# Editing a minibinder against an alphaproteobacterial thioesterase-like protein

Target sequence: MFTEAPLDCGRATVLPEWVDYNGHMNVGYYVLAIDQALDRSFDRFDCGKSYVERTNRSFFVLETHVRYLREVTVGAPLAFSFQLIGHDAKRLHYFIEMRHAEEGFLSATSEQIALHVDLGTRRTEVMPDHLQALFADMAAAHAALPAPEGLGRVMGLGRKS

Starting binder: GYTLVATADYDEDTDTVELEAEITDADTGDVLESDTETIDAADFSLVVLALFAGRVQRLLLDENPDLGLPEVTLRVHGPFRDSS

All structures and binding effects described here were computed rather than measured, and may be mistaken.

## Candidate 1

The binder edits Asp15→Gly/Leu69→Ile were predicted to leave binding about the same, so the starting design remained the baseline. Glycine gave up a salt bridge from the binder's second strand to target Arg122, which also lost its hydrogen bond with binder Tyr10. Ile69, in a loop, stayed against target Tyr68 and reached target Glu71. The salt bridge appeared dispensable, unless the new contact compensated.

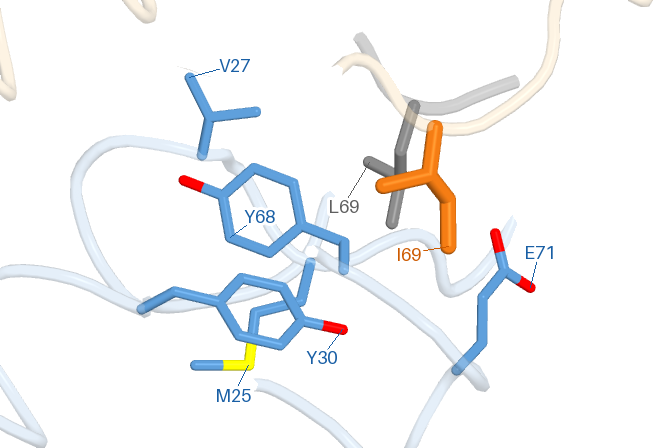
Leu69→Ile near target Tyr68 and Glu71, with the old side chain gray, the new one orange and target residues blue. The close-ups each come from a single predicted structure, whose polar contacts are dashed; a bond that most other predictions lack is treated as absent in the text.

## Candidate 2

Asp15→Met/Val47→Ala/Phe80→Tyr was predicted to weaken binding and was discarded. Methionine could not preserve the salt bridge, and the smaller Ala47, in the binder's helix, lost target Asp35 and only grazed target Leu32. Loop residue Phe80 had nestled among target Phe60, Val117, Leu119 and Arg122; tyrosine no longer engaged Leu119. Its hydroxyl may suit this largely nonpolar patch poorly.

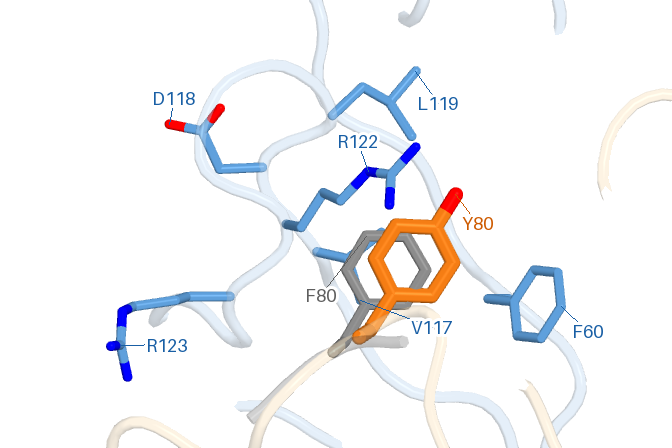
Phe80→Tyr beside target Phe60, Val117, Leu119 and Arg122.

## Candidate 3

With Thr73→Ser/Phe80→Ser, binding was predicted to weaken, and the baseline stood. Binder position 73, in the fourth strand, made only glancing contact either way. Ser80 merely brushed target Phe60, and binder Arg81 lost its backbone hydrogen bonds to target Arg122 and Thr124. The aromatic ring probably helped hold this loop in place.

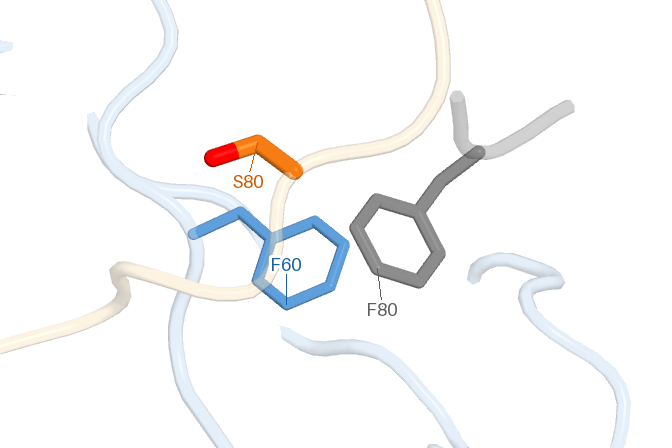
Phe80→Ser near target Phe60, with the old binder superimposed on the new pose.

## Candidate 4

Glu71→Trp/Arg81→Thr/Asp82→Ser was predicted to weaken binding greatly and was dropped. In the binder's fourth strand, Glu71 had hydrogen-bonded to target His65 and formed a salt bridge with target Arg153. Tryptophan instead lay against target Arg67, Arg153 and Met155. Binder Thr81 and Ser82 both bonded to target Thr124, but the backbone link to target Arg122 disappeared. The new contacts apparently could not replace those lost.

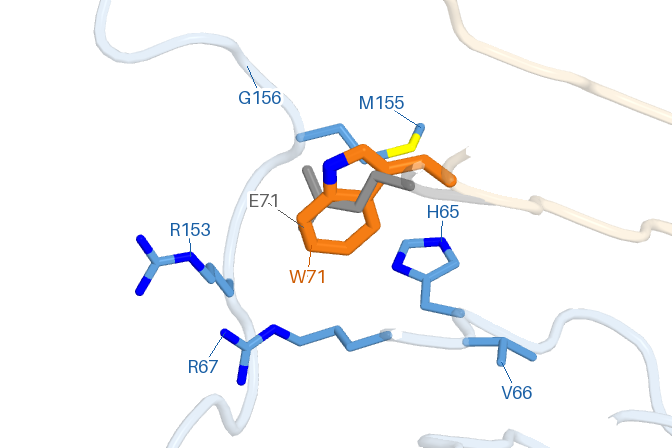
Glu71→Trp among target His65, Arg67, Arg153 and Met155.

## Candidate 5

Leu51→Phe/Leu69→Ile/Glu71→Arg was predicted to weaken binding, leaving the baseline in place. Binder Phe51, in the helix, and Ile69 kept their predecessors' partners. Arg71 still bonded to target His65, but surrendered the salt bridge and brought positive charge near target Arg67. Repulsion was a plausible cause, although the binder also lost contacts with target Val27 and Val31.

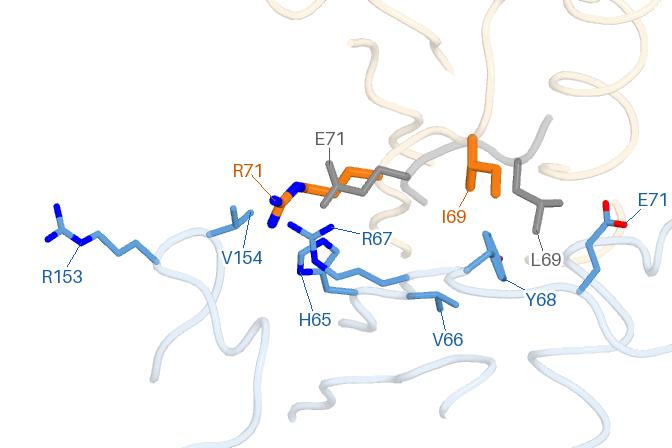
Glu71→Arg and Leu69→Ile near target His65, Arg67, Tyr68 and Arg153.

## Candidate 6

For Gly54→Asn/Arg81→Leu, the prediction was weaker binding, and neither edit was kept. Asn54 added contacts from the binder's helix to target Asn26 and Val27, including a hydrogen bond. Leu81 removed a positive charge near target Arg123, but lost the backbone bond to target Thr124. That loss, or crowding where glycine had been, may have outweighed the gains.

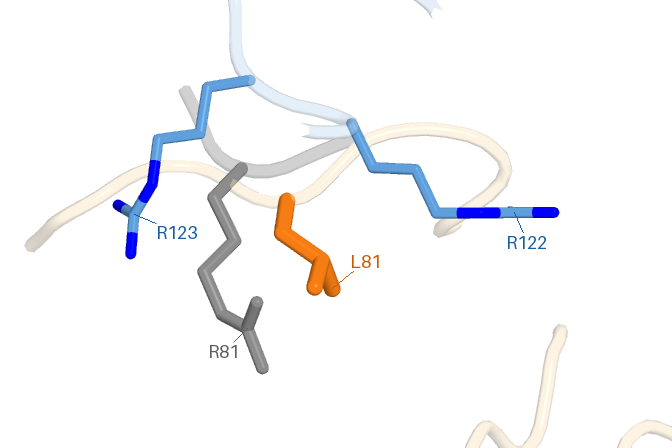
Arg81→Leu beside target Arg122 and Arg123.

## Candidate 7

Arg75→Gln/Gly78→Asp made no appreciable difference to predicted binding and was not adopted. Gln75, in the binder's fourth strand, still rested against target Glu63 but without a salt bridge. Loop residue Asp78 found no lasting partner, while binder Asp82 gained a backbone bond to target Arg123. The charge at position 75 seemed inessential.

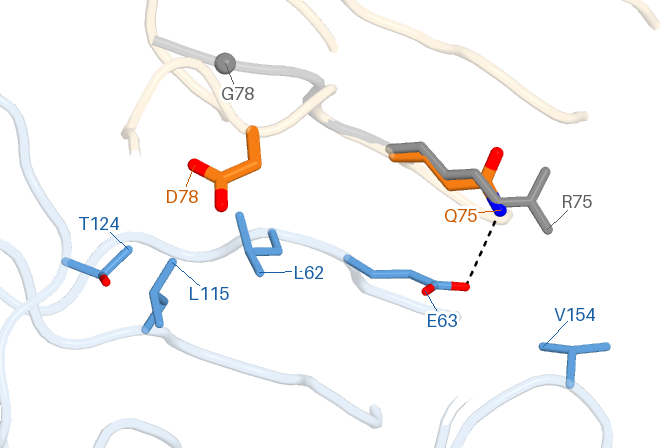
Arg75→Gln and Gly78→Asp near target Leu62, Glu63 and Thr124.

## Candidate 8

Predicted binding was essentially unchanged by Val47→Ser/Arg58→Ala, so the baseline remained. Ser47 exchanged valine's packing against target Leu32 and Asp35 for a hydrogen bond to Asp35, perhaps an even trade. Further along the binder's helix, Ala58 gave up a salt bridge with target Asp20 at no evident net cost.

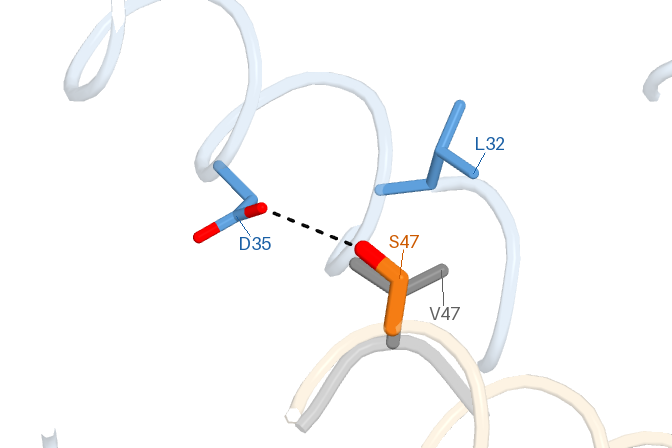
Val47→Ser beside target Leu32 and Asp35.

## Candidate 9

Ala50→Ser/Val72→Trp was predicted to weaken binding and was set aside. Ser50, in the binder's helix, kept target Val31 but lost target Gly28. Trp72, in the fourth strand, retained valine's contacts with target Val27 and Tyr68 and its backbone pairing with target Val66. These modest changes did not clearly explain the result; added polarity or bulk may have fitted poorly.

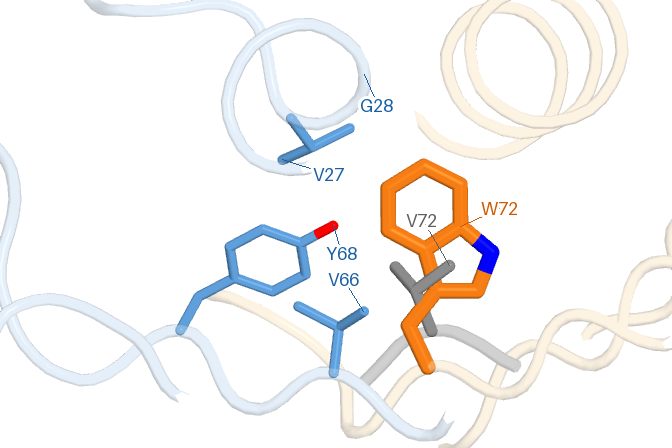
Val72→Trp among target Val27, Gly28, Val66 and Tyr68.

## Candidate 10

Thr7→Glu/Arg58→Gln/Asp82→Asn was predicted to strengthen binding and became the baseline. Gln58 replaced the salt bridge to target Asp20 with a hydrogen bond, for which its neutral amide was well suited. Binder Glu7, in the first strand, had no stable target contact, and loop residue Asn82 only skimmed target Thr124. Binder Tyr10 also settled against target Arg122. No single edit could be credited.

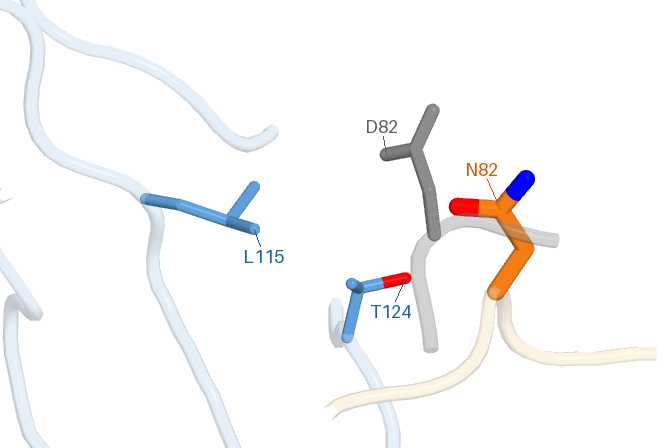
Asp82→Asn near target Leu115 and Thr124.

## Candidate 11

Glu20→Asp/Leu59→Lys was predicted to strengthen binding, and both edits were carried forward. Neither binder position, in the second strand and helix respectively, made lasting contact with the target before or after. Contacts therefore offered no explanation, though an effect on the binder's own fold was possible.

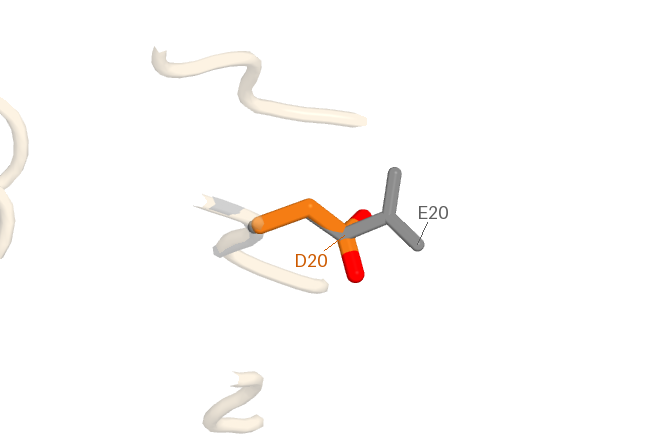
Glu20→Asp in the binder, with no target residue close enough to draw.

## Candidate 12

Predicted binding strengthened with Asn64→Asp/Pro79→Ala, which became the baseline. Both edits lay in binder loops, and position 64 made no steady target contact. Pro79 had leaned on target Arg122; alanine met target Phe60 and formed a backbone hydrogen bond to Arg122. Removing proline's ring frees a backbone NH and loosens the chain, which may have helped.

Elsewhere, binder Gln57, Leu61 and Pro65 gained contacts with target Val27, Asn26 and Asn22, respectively. Binder Asp15 lost its salt bridge, and binder Leu46 left target Thr64.

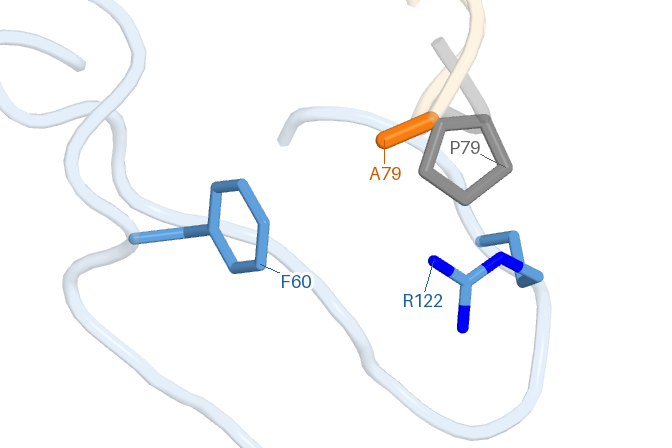
Pro79→Ala beside target Phe60 and Arg122.

## Candidate 13

Gly54→Ala/Phe80→Glu was predicted to weaken binding sharply and was discarded. Ala54 lost the backbone bond that glycine made to target Asn26 in the baseline. Glu80 kept only target Phe60, probably because a carboxylate suits the nonpolar patch poorly. The binder shifted, and its Gln57 and Gln58 lost hydrogen bonds to target Val27 and Asp20.

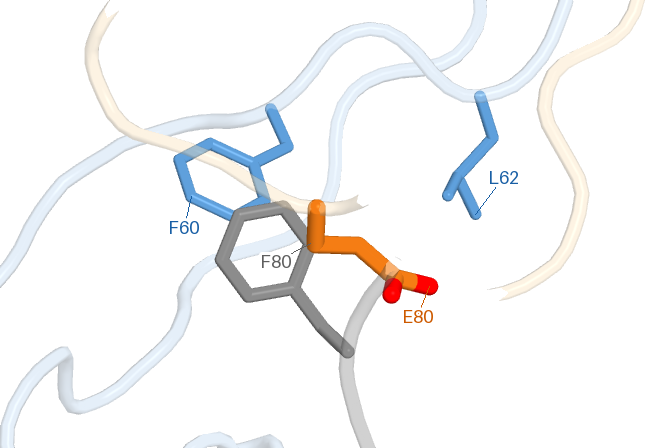
Phe80→Glu near target Phe60 and Leu62, with the old binder superimposed on the new pose.

## Candidate 14

A large weakening of binding was predicted for Glu71→Ser/Phe80→Gln, so the baseline stood. Ser71 kept the hydrogen bond to target His65 but not the salt bridge, which in this baseline was with target Arg67. Gln80 made only fleeting contacts where phenylalanine had been firmly seated. Losing the acid and the ring could each have contributed.

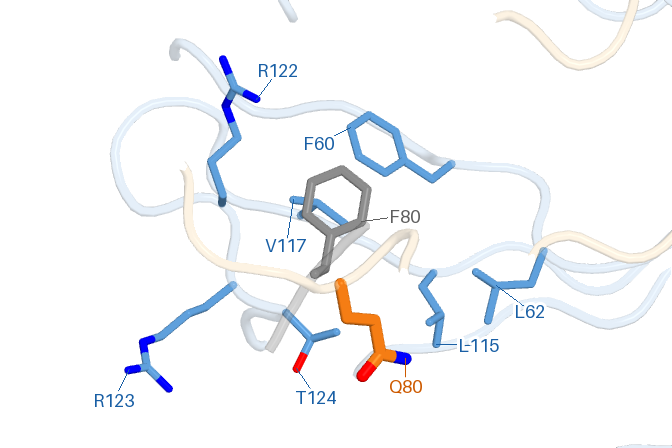
Phe80→Gln among target Phe60, Leu62, Val117 and Arg122.

## Candidate 15

Gln58→Asn/Glu71→Tyr/Ala79→Arg was predicted to weaken binding greatly and was not kept. The shorter Asn58 lost glutamine's hydrogen bonds to target Asp20 and Asn26. Tyr71 lay against target His65, Arg67 and Arg153 and bonded to the backbone of Arg153, but could not form a salt bridge. Binder Arg79 preserved alanine's contacts, making the other edits likelier causes.

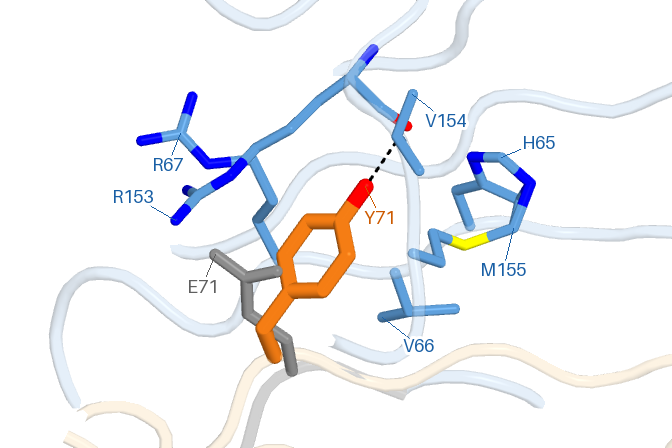
Glu71→Tyr beside target His65, Arg67 and Arg153.

## Candidate 16

With Gln58→Pro/Ala79→Ser, binding was predicted to weaken substantially, and both edits were dropped. Pro58 lost the bonds to target Asp20 and Asn26, while Ser79 let go of target Phe60 and Arg122. Binder Leu61 and Pro65 also lost contacts. Since alanine had been tolerated at position 58 in an earlier baseline, proline may have done additional harm by distorting the helix.

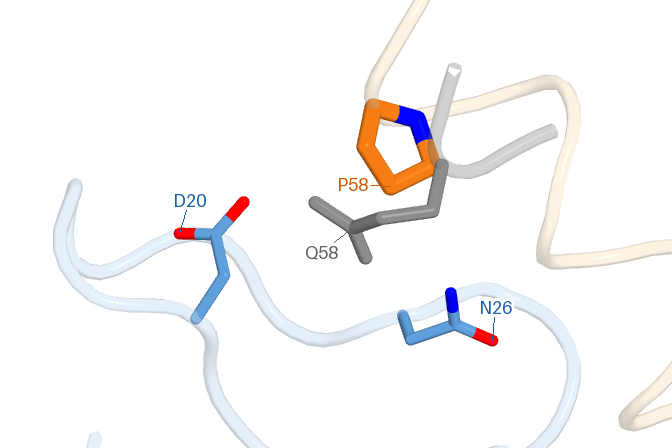
Gln58→Pro near target Asp20 and Asn26.

## Candidate 17

Gly54→Ala/Val76→Pro/Asn82→Leu was predicted to weaken binding greatly, and the baseline was retained. Ala54 again lost the bond to target Asn26. Pro76, lacking a backbone NH, no longer paired the binder's fourth strand with target Leu62. Leu82 traded a backbone bond to target Arg123 for contact with target Val117. The binder shifted, plausibly because several backbone anchors failed together.

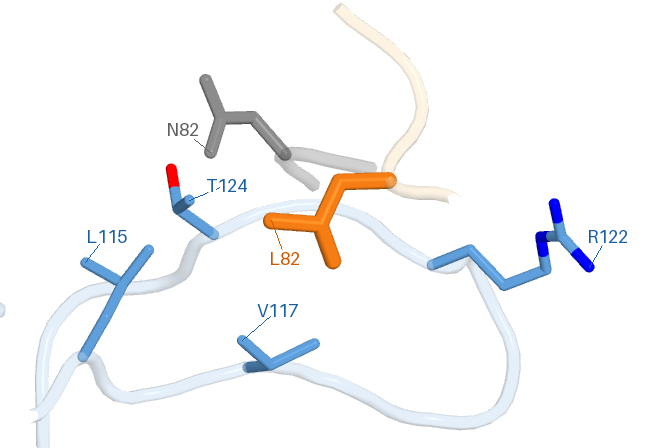
Asn82→Leu near target Val117, Arg122 and Thr124, with the old binder superimposed on the new pose.

## The final design

Candidate 12 was the best overall, with a confidently modelled interface and much stronger predicted binding than the start. It carried Thr7→Glu/Glu20→Asp/Arg58→Gln/Leu59→Lys/Asn64→Asp/Pro79→Ala/Asp82→Asn.

Final binder: GYTLVAEADYDEDTDTVELDAEITDADTGDVLESDTETIDAADFSLVVLALFAGRVQQKLLDEDPDLGLPEVTLRVHGAFRNSS

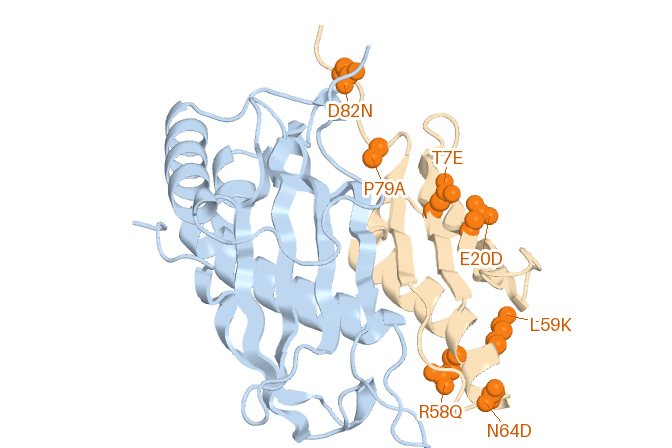
The final complex, with the target pale blue, the binder pale orange and side chains that differ from the start as orange spheres.

## What the predictions favored

Because edits always came in groups, each preference was an inference. The predictions favored a binder strand whose Val72, Leu74 and Val76 paired through the backbone with target Val66, Thr64 and Leu62, while presenting moderately sized nonpolar side chains. They favored an acid at binder position 71, facing target His65 and nearby arginines, and phenylalanine at binder position 80, against target Phe60, Val117, Leu119 and Arg122. Every candidate replacing either residue had weaker predicted binding. Binder Ala79 and Arg81 secured the same loop through backbone bonds.

In the binder's helix, the favored pattern was nonpolar Ala50 and Leu51 against target Val31, Gly28 and Tyr29, glycine at position 54, and glutamine at position 58 reaching target Asp20 and Asn26. Salt bridges from binder positions 15, 58 and 75 appeared expendable. The predictions argued against proline in the helix or pairing strand, positive charge or bulk at position 71, and polar replacements for Phe80.